A helical minibinder against a bacterial DUF4325 protein

A serine stands where a loop turns into a helix in the target, a bacterial DUF4325 domain-containing protein. Around it lie small polar residues, aliphatic side chains and, farther off, phenylalanines. All structures and binding changes described here were computed, not measured.

Target sequence: MRSEQVNIMVFEVAGSSICVSSDDGQIVHDRIAAALREGKKVKLSFMNVESLTSAFLNAAIGQLYGEFSEEVIRGGLSVTEMAQDDMGLLKQVVVTAKEFFRDPSRFKKAHAEALEEKDAD

Starting binder sequence: NREREARRKLRRLIKRLSKIQQKIAEAYYFGKDLKEVKKLLKELEKELKEYKKEIEELGDEELLSNYKKVKKEFNNTKQQLLFYPKYEKKLQ

This is the structural model for those sequences.
């Protein structure tokens, strides 16, 4: 059986070389997830992307680790034309996402405690 | 060229926003306090306000549109709504 491929241009989803929005990241995620659910491969291109944030990458790619195994993602998602500094950021985002989904209660507690800490000023 | 310099400045502000987002994530891992993050957010907010004035004087519609995207995500980061609430939806 031949795997079909879906090509996603991040620039076209964002409508800009500035890919900072978690909302745009969610759109990218939904397209990736739909394709992976159908057994298709995804080529995600960062051509013409000049800037992005970890919030965008978490929404677009990090969320996938909550639905798909690492093997499915590695076999089904290919990232291309990403700048080297952004590749480093993506690696950190993936590490965080995998740890979160491994034990979400630990991170939920740590998150709540960090947000409730009072300013000592 | 003032438009080119303003575009470079926006890229630097975006990197600072991304760094703040990473520091919030690190607090989840290592239990670090958020005092530095609050300071960085205040500093970035001030610079975003000055940047807005600069690009309004330039009259560059693309830069203004990009600024609005950055400001919206800055506000989301300030409210801490972005990373882990989306992950929580995936667990349900």
């Amino acid at each position: 059986m031949r795997s079909e491929q879906v090509n996603i241009m991040v620039f076209e989803v964002a409508g800009s070389s500035i890919c900072v929005s978690s909302d745009d990241g969610q759109i990218v995620h939904d397209r990736i997830a739909a394709a992976l659910r159908e057994g298709k491969k995804v080529k995600l291109s960062f051509m013409n992307v000049e800037s992005l944030t970890s919030a965008f990458l978490n929404a677009a790619i990090g969320q996938l680790y909550g639905e798909f195994s690492e093997e499915v993602i590695r076999g089904g998602l290919s990232v291309t034309e990403m700048a080297q500094d952004d590749m480093g950021l993506l690696k950190q985002v993936v590490v965080t996402a995998k740890e979160f989904f491994r034990d979400p209660s630990r991170f939920k507690k740590a998150h709540a405690e960090a947000l409730e800490e009072k300013d000592a000023d | 060229n003032r438009e080119r310099e303003a575009r470079r400045k926006l890229r630097r502000l975006i990197k600072r926003l991304s760094k703040i987002q990473q520091k919030i994530a690190e607090a989840y891992y290592f239990g670090k306090d958020l005092k530095e993050v609050k300071k960085l957010l205040k500093e970035l907010e001030k610079e975003l306000k000055e940047y807005k004035k600069e690009i309004e004087e330039l009259g560059d519609e693309e830069l203004l549109s990009n600024y609005k995207k950055v400001k919206k995500e800055f506000n989301n980061t300030k409210q801490q709504l972005l990373f882990y609430p989306k992950y929580e939806k995936k667990l349900q």

The 92-residue binder met the target mainly through its first and third helices. Each design was made from, and compared with, the best so far, called the working design.

1. E26V/F83E made predicted binding stronger. Binder Phe83, in helix 3, had rested against target Ser54, Ala55 and Asn58, whereas Glu83 found no lasting partner. Position 26, in helix 1, had none before or after. Binder Tyr29 gained contact with target Arg106, but the contacts did not readily explain the improvement. This became the working design.

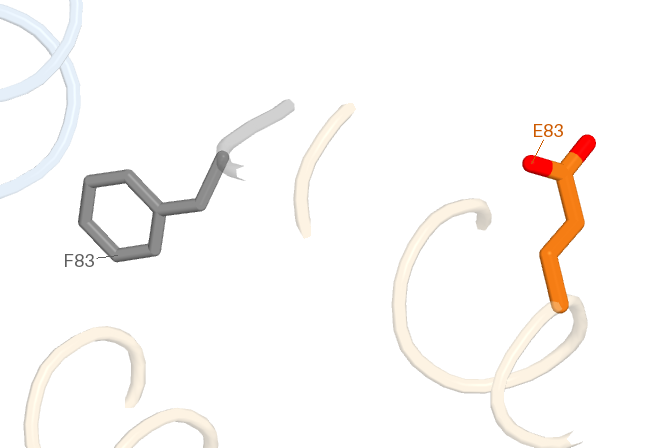
F83E, with the old binder laid onto the new pose and no target residue close enough to draw; close-ups show old side chains gray, new ones orange and target residues blue. Each close-up shows one of several predicted models, with close polar atoms joined by dashes; the text counts only contacts that most of the models share.

2. Applied to the working design, S18W/A25L was predicted to be highly detrimental to binding. In helix 1, binder Ser18 had lain against target Thr53 and hydrogen-bonded to the Ser54 backbone, while binder Ala25 grazed target Phe107. The variant could not be placed reliably. Tryptophan may have been too bulky for such a close approach to the backbone, although the leucine could also have contributed.

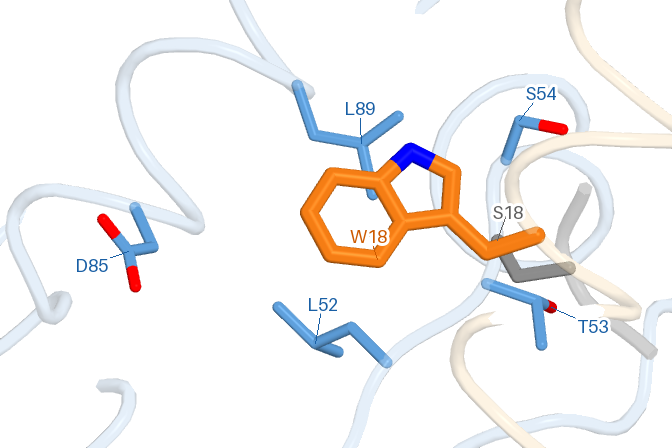
S18W near target Leu52, Thr53, Ser54 and Leu89.

3. Predicted binding, given R11Y/Q21A, dropped sharply. Binder Gln21, in helix 1, had hydrogen-bonded to the backbone of target Ser54 and Ala55; alanine, lacking the amide, only brushed Ser54. Earlier in that helix, Tyr11 lay against target Ile18, Glu50 and Ser51 and hydrogen-bonded to Glu50, improving on the arginine's marginal contact. The binder shifted, and those gains apparently did not offset the lost backbone bonds.

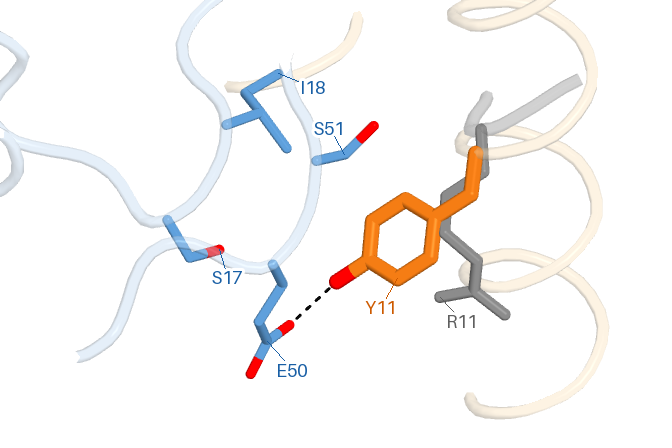
R11Y near target Ile18, Glu50 and Ser51.

4. Y28V/E73N made modelled binding much weaker. Binder Glu73, in helix 3, had lain along target Val20 and Ser21, hydrogen-bonding to the backbone and side chain of Ser22. The shorter asparagine reached only Val20, bonding to its backbone. In helix 1, Val28 settled against target Phe107, which the tyrosine had merely skimmed along with His111. The pose moved, and neither mutation could be singled out as the cause.

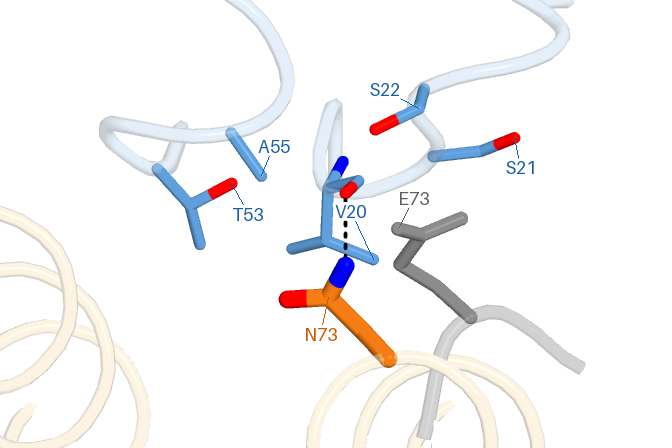
E73N near target Val20, Ser21 and Ser22.

5. S18H/Y28M/G31H was predicted to be very harmful to binding. No dependable complex emerged. Binder Gly31, in a loop, had made no persistent contact and Tyr28 only faint ones, so replacing the Ser18 hydroxyl beside target Thr53 and Ser54 with a ring was the likeliest cause, though it was not isolated.

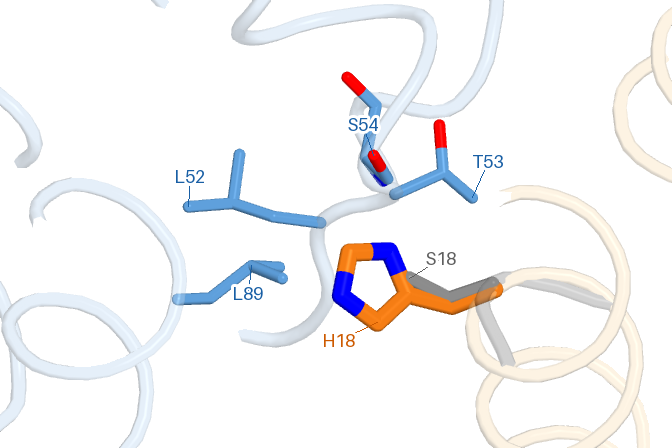
S18H near target Thr53 and Ser54, with the variant laid onto the earlier design's pose.

6. With Q21A/Y29F, computed binding fell steeply. Binder Ala21 again gave up the bonds to the target's Ser54 and Ala55 backbone. At the far end of helix 1, Phe29 lay against target Phe100 and Phe107, where tyrosine had met Arg106 and Phe107, and the binder shifted. That aromatic pairing looked chemically reasonable, so suspicion fell on Q21A, shared with design 3.

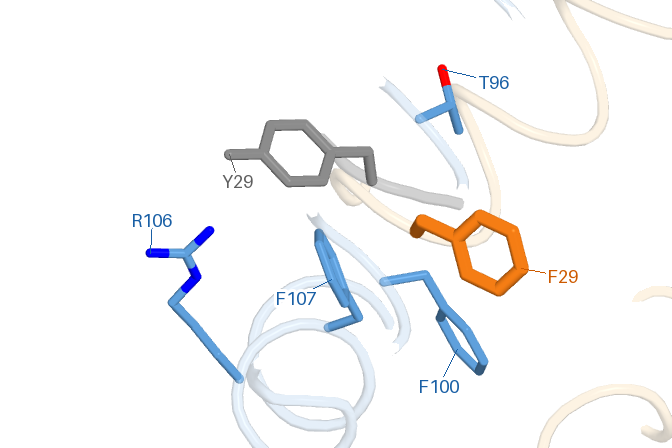
Y29F near target Phe100, Arg106 and Phe107.

7. Q21R/Q92E made predicted binding far weaker. The binder's terminal Gln92 had only grazed target Lys108, whereas its Gln21 had engaged the backbone at the start of a target helix. No credible pose was found. Such helix ends generally expose hydrogen-bond donors, which a glutamine oxygen can accept from and a positively charged arginine side chain cannot.

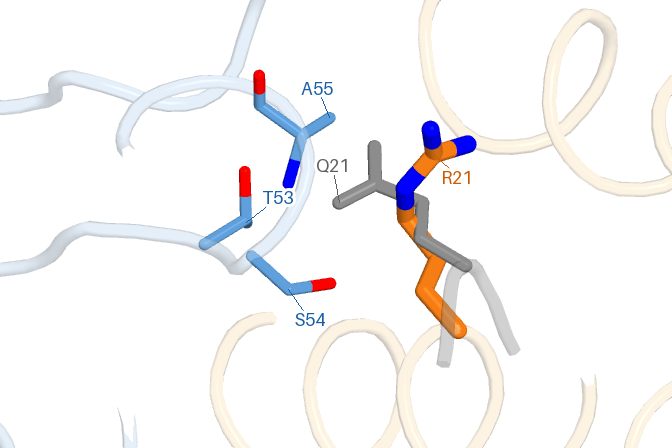
Q21R near target Thr53, Ser54 and Ala55.

8. In this binder, R11H/E73D was expected to be strongly detrimental to binding. Asp73 kept the negative charge and contact with target Val20 but lost the hydrogen bonds to Ser22, so charge alone seemed insufficient. The binder shifted, its His11 bonding to target Ser51 and the Glu50 backbone and its Lys15 forming salt bridges with target Asp85 and Asp86. These additions did not rescue the design.

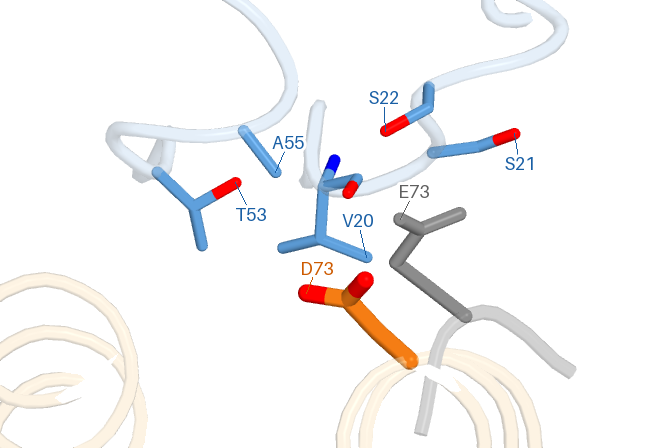
E73D near target Val20, Ser21 and Ser22.

9. Predicted binding dropped heavily with I14A/E73Y/Q92R. Binder Ile14, in helix 1, had nestled against target Ile18, Val20 and Ser51. Alanine removed most of that hydrophobic bulk, while tyrosine put a large ring at binder position 73, which had also faced Val20. The complex could not be modelled with confidence; either change seemed a likelier cause than the peripheral Arg92.

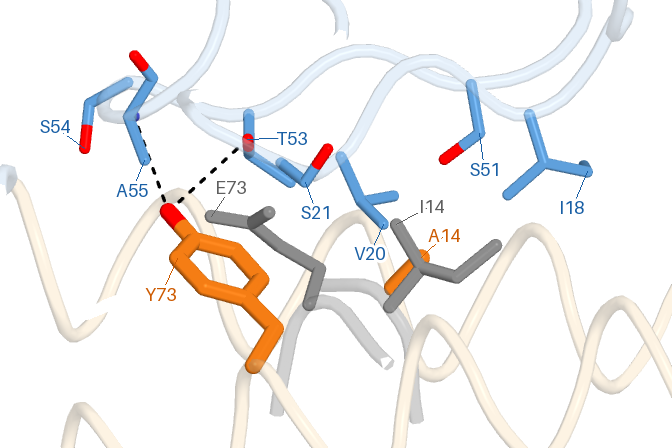
I14A and E73Y near target Ile18, Val20, Ser21 and Ser51.

10. S18I/A27L made computed binding much weaker. The binder had no well-defined placement. Its Ala27, in helix 1, had lacked a stable target partner, which pointed again to position 18. Isoleucine is branched and has no hydroxyl to offer the backbone of target Ser54.

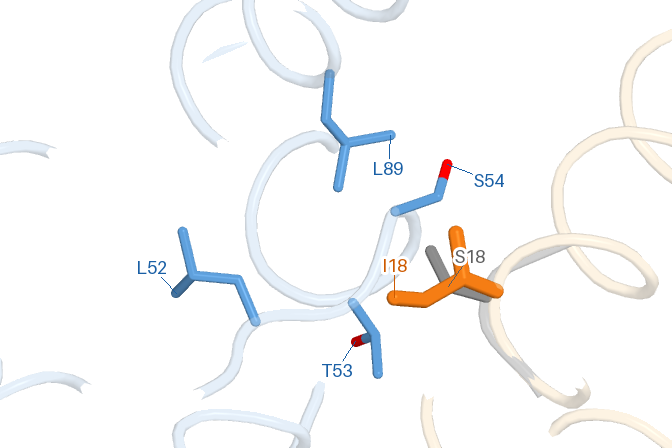
S18I near target Thr53 and Ser54, with the variant laid onto the earlier design's pose.

11. S18I/G31Y was likewise predicted to be severely detrimental to binding. The companion mutation, in the binder's loop, again altered a residue without regular target contact, and the pose was again unresolved. Tryptophan, histidine and isoleucine at binder position 18 had all accompanied this result, suggesting little room beside target Thr53 and Ser54.

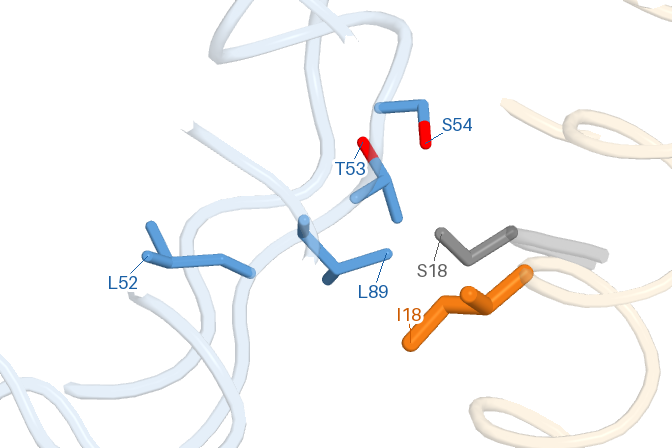
S18I near target Leu52, Thr53, Ser54 and Leu89.

12. Modelled binding, given I14T/A25M, dropped. The smaller, more polar binder Thr14 kept target Ser51 but lost Ile18 and Val20, while binder Met25 reached target Thr96. As the pose shifted, binder Arg7 and Lys15 gained salt bridges to target Glu50 and Asp85, and binder Glu73 lost its bond to the target's Ser22 backbone. The lost hydrophobic contact plausibly outweighed the gains.

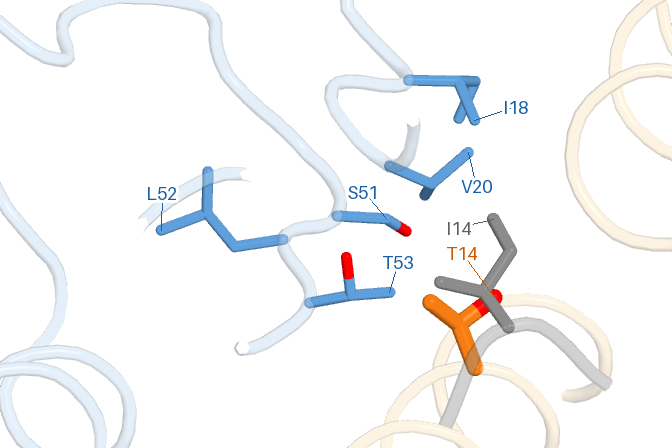
I14T near target Ile18, Val20 and Ser51.

13. I14F/E73F made predicted binding far weaker. Both original binder residues had touched target Val20, and with rings in their place no trustworthy pose remained. Phenylalanine preserved the hydrophobic character of position 14 but not its shape, and could not hydrogen-bond at position 73. Crowding around the target loop was a possible explanation.

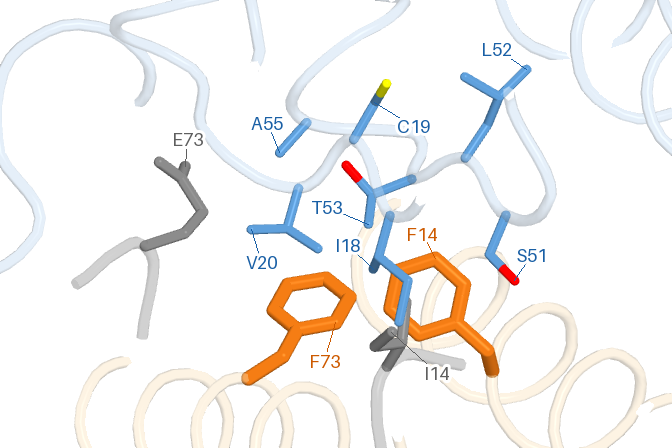
I14F and E73F near target Ile18, Val20, Ser51 and Thr53.

14. Applied to the working design, K15R/Q21N/Y28H was predicted to be very damaging to binding. Binder Asn21 retained an amide but, one carbon shorter, only skimmed target Thr53, Ser54 and Ala55 and lost the backbone bonds. Also in helix 1, Arg15 lost the lysine's slight contact with target Asp85, and His28 rested against target His111. Reach, as well as chemistry, seemed to matter at position 21.

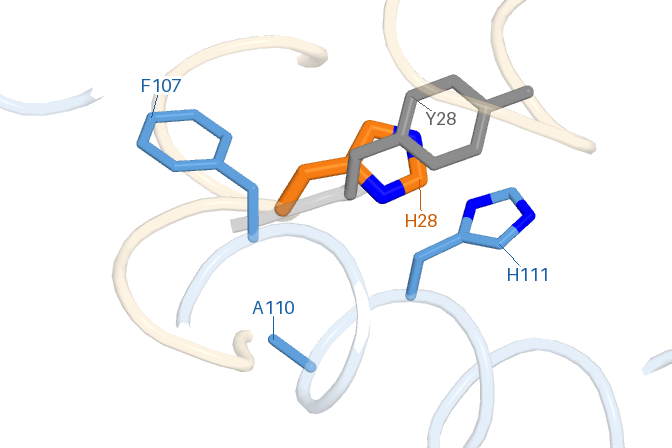
Y28H near target Phe107, Ala110 and His111.

15. Computed binding fell sharply under K69Y/E73R. Binder Lys69, in helix 3, had lain against target Ser16 and hydrogen-bonded to the Ala14 backbone. Tyrosine replaced its flexible chain with a ring, while arginine enlarged binder position 73 and reversed its charge. With no reliable pose, the effects could not be separated.

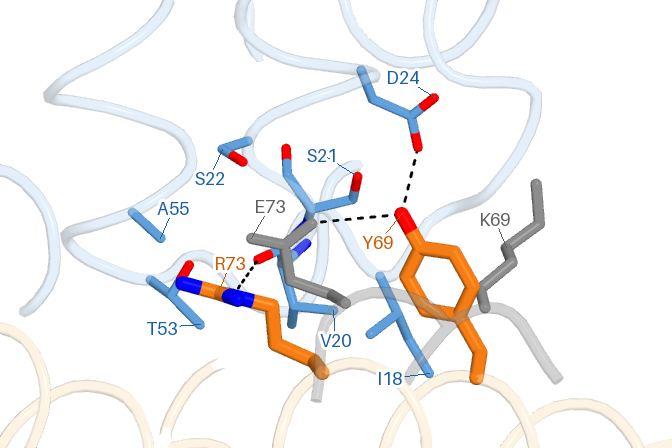
K69Y and E73R near target Ile18, Val20, Ser21 and Ser22.

16. Y29L/E73S made predicted binding stronger. In a shifted pose, binder Leu29 lay among target Thr96, Glu99, Phe100 and Phe107, a broader seat than the tyrosine's, and neighboring binder Phe30 reached Glu99. Binder Ser73 gave up target Ser22, instead touching Val20 and bonding to its backbone. Asn73 had done the same in design 4, so that bond alone could not explain the gain; a better fit at the end of helix 1 may have helped. This became the working design.

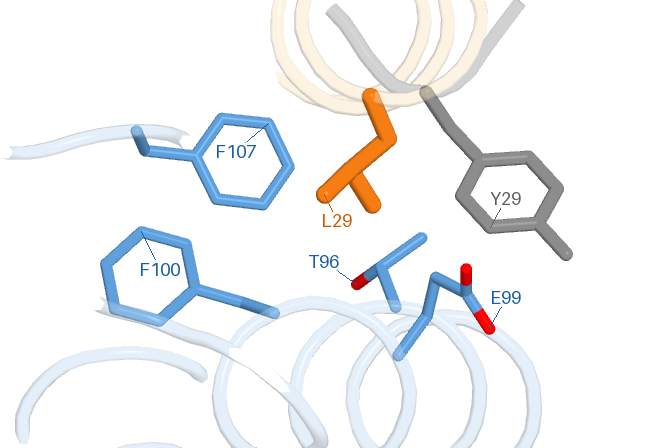
Y29L near target Thr96, Glu99, Phe100 and Phe107, with the old binder laid onto the new pose.

17. L29A/F30Y/N66G was predicted to be beneficial for binding. Binder Ala29 kept target Glu99 and Phe100 but released Thr96 and Phe107, and Tyr30 held the phenylalanine's contact with Glu99. In helix 3, Gly66 nearly lost the asparagine's contact with target Ile18. Binder Gln22 gained a hydrogen bond to target Thr96, while binder Gln21 lost its bond to the target's Ser54 backbone. Smaller side chains may have eased the fit, but the contacts left the gain largely unexplained. All three mutations were carried forward.

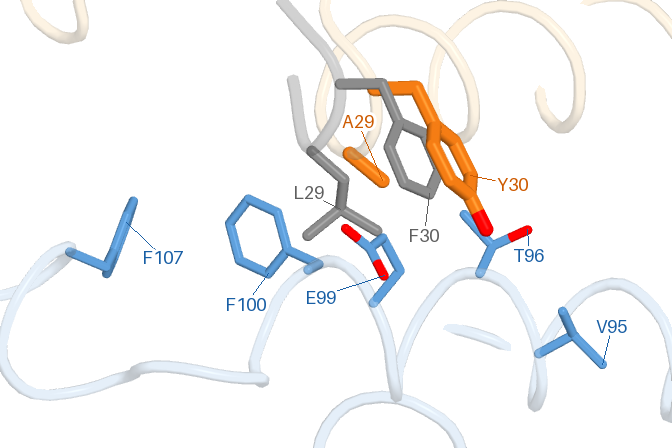
L29A and F30Y near target Thr96, Glu99, Phe100 and Phe107.

18. Predicted binding, given R11L/K72Y, stayed about level. In helix 3, binder Tyr72 exchanged the lysine's salt bridge with target Asp23 for a hydrogen bond to it and contact with Ser21, perhaps an even trade. Binder Leu11, like the arginine, remained marginal near target Ser51. The working design was retained.

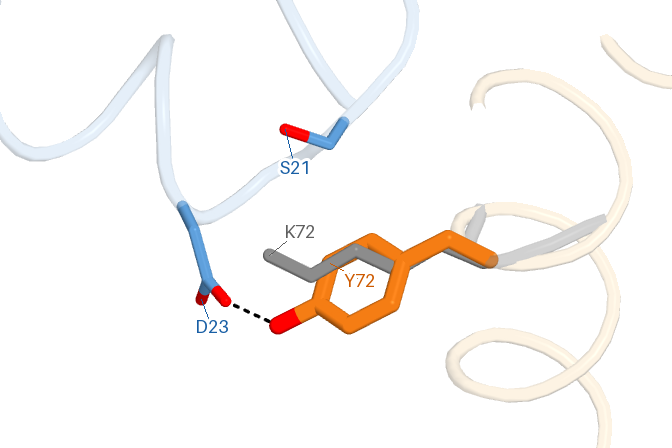
K72Y near target Ser21 and Asp23, with the old binder laid onto the new pose.

19. L10W/Q22H made modelled binding essentially no different. In helix 1, Trp10 turned a faint contact with target Ile18 into a firm one and hydrogen-bonded to Ser51. Binder His22 kept target Gln92 but lost the glutamine's bonds to Ser54 and Thr96, and the shifted pose drew binder Ile14 off target Val20 and Ser51. Gains and losses apparently balanced, and the mutations were not kept.

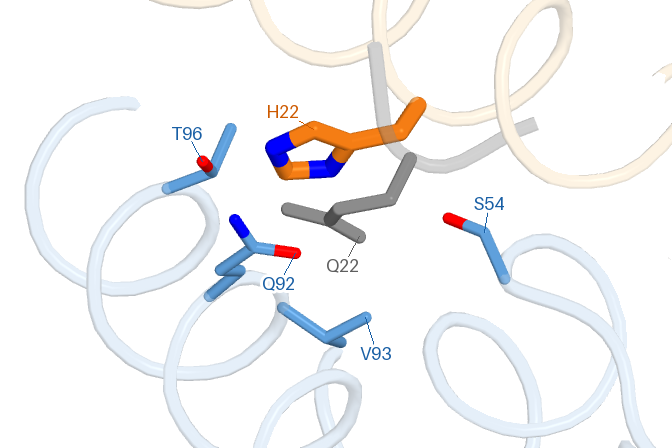
Q22H near target Ser54, Gln92 and Thr96.

Design 17 was the best overall, with far stronger predicted binding than the start and a confidently modelled interface. It carried E26V/Y29A/F30Y/N66G/E73S/F83E.

Final binder sequence: NREREARRKLRRLIKRLSKIQQKIAVAYAYGKDLKEVKKLLKELEKELKEYKKEIEELGDEELLSGYKKVKKSFNNTKQQLLEYPKYEKKLQ

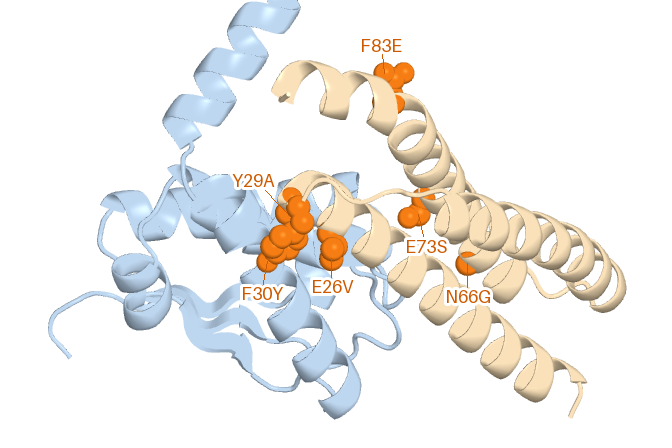
The final complex, with the target pale blue, the binder pale orange and side chains differing from the start as orange spheres.

Although no mutation was tested alone, the predictions favored a compact polar core facing target Thr53, Ser54 and Ala55: a small serine at binder position 18 and a full-length glutamine at 21, both bonding to target backbone. Gln22 added hydrogen bonds but seemed more replaceable. Beside this core, they favored isoleucine at binder position 14 against target Val20 and Ser51, and accepted serine or glutamate at 73 against Val20.

At target Glu99 and Phe100, the favored designs had leucine or alanine at binder position 29 and an aromatic residue at 30. Target Asp23 accepted lysine or tyrosine at binder position 72. Binder Lys69 lay against target Ser16 and Ile18, while binder Tyr87 and Lys90 completed the interface at target Phe107, Ala114 and Glu117. The predictions argued against bulk at binder position 18, a shorter or cationic residue at 21, shrinking or enlarging Ile14, and rings or arginine at 73. Extra contacts at the rim did not appear to repay disruption of the core.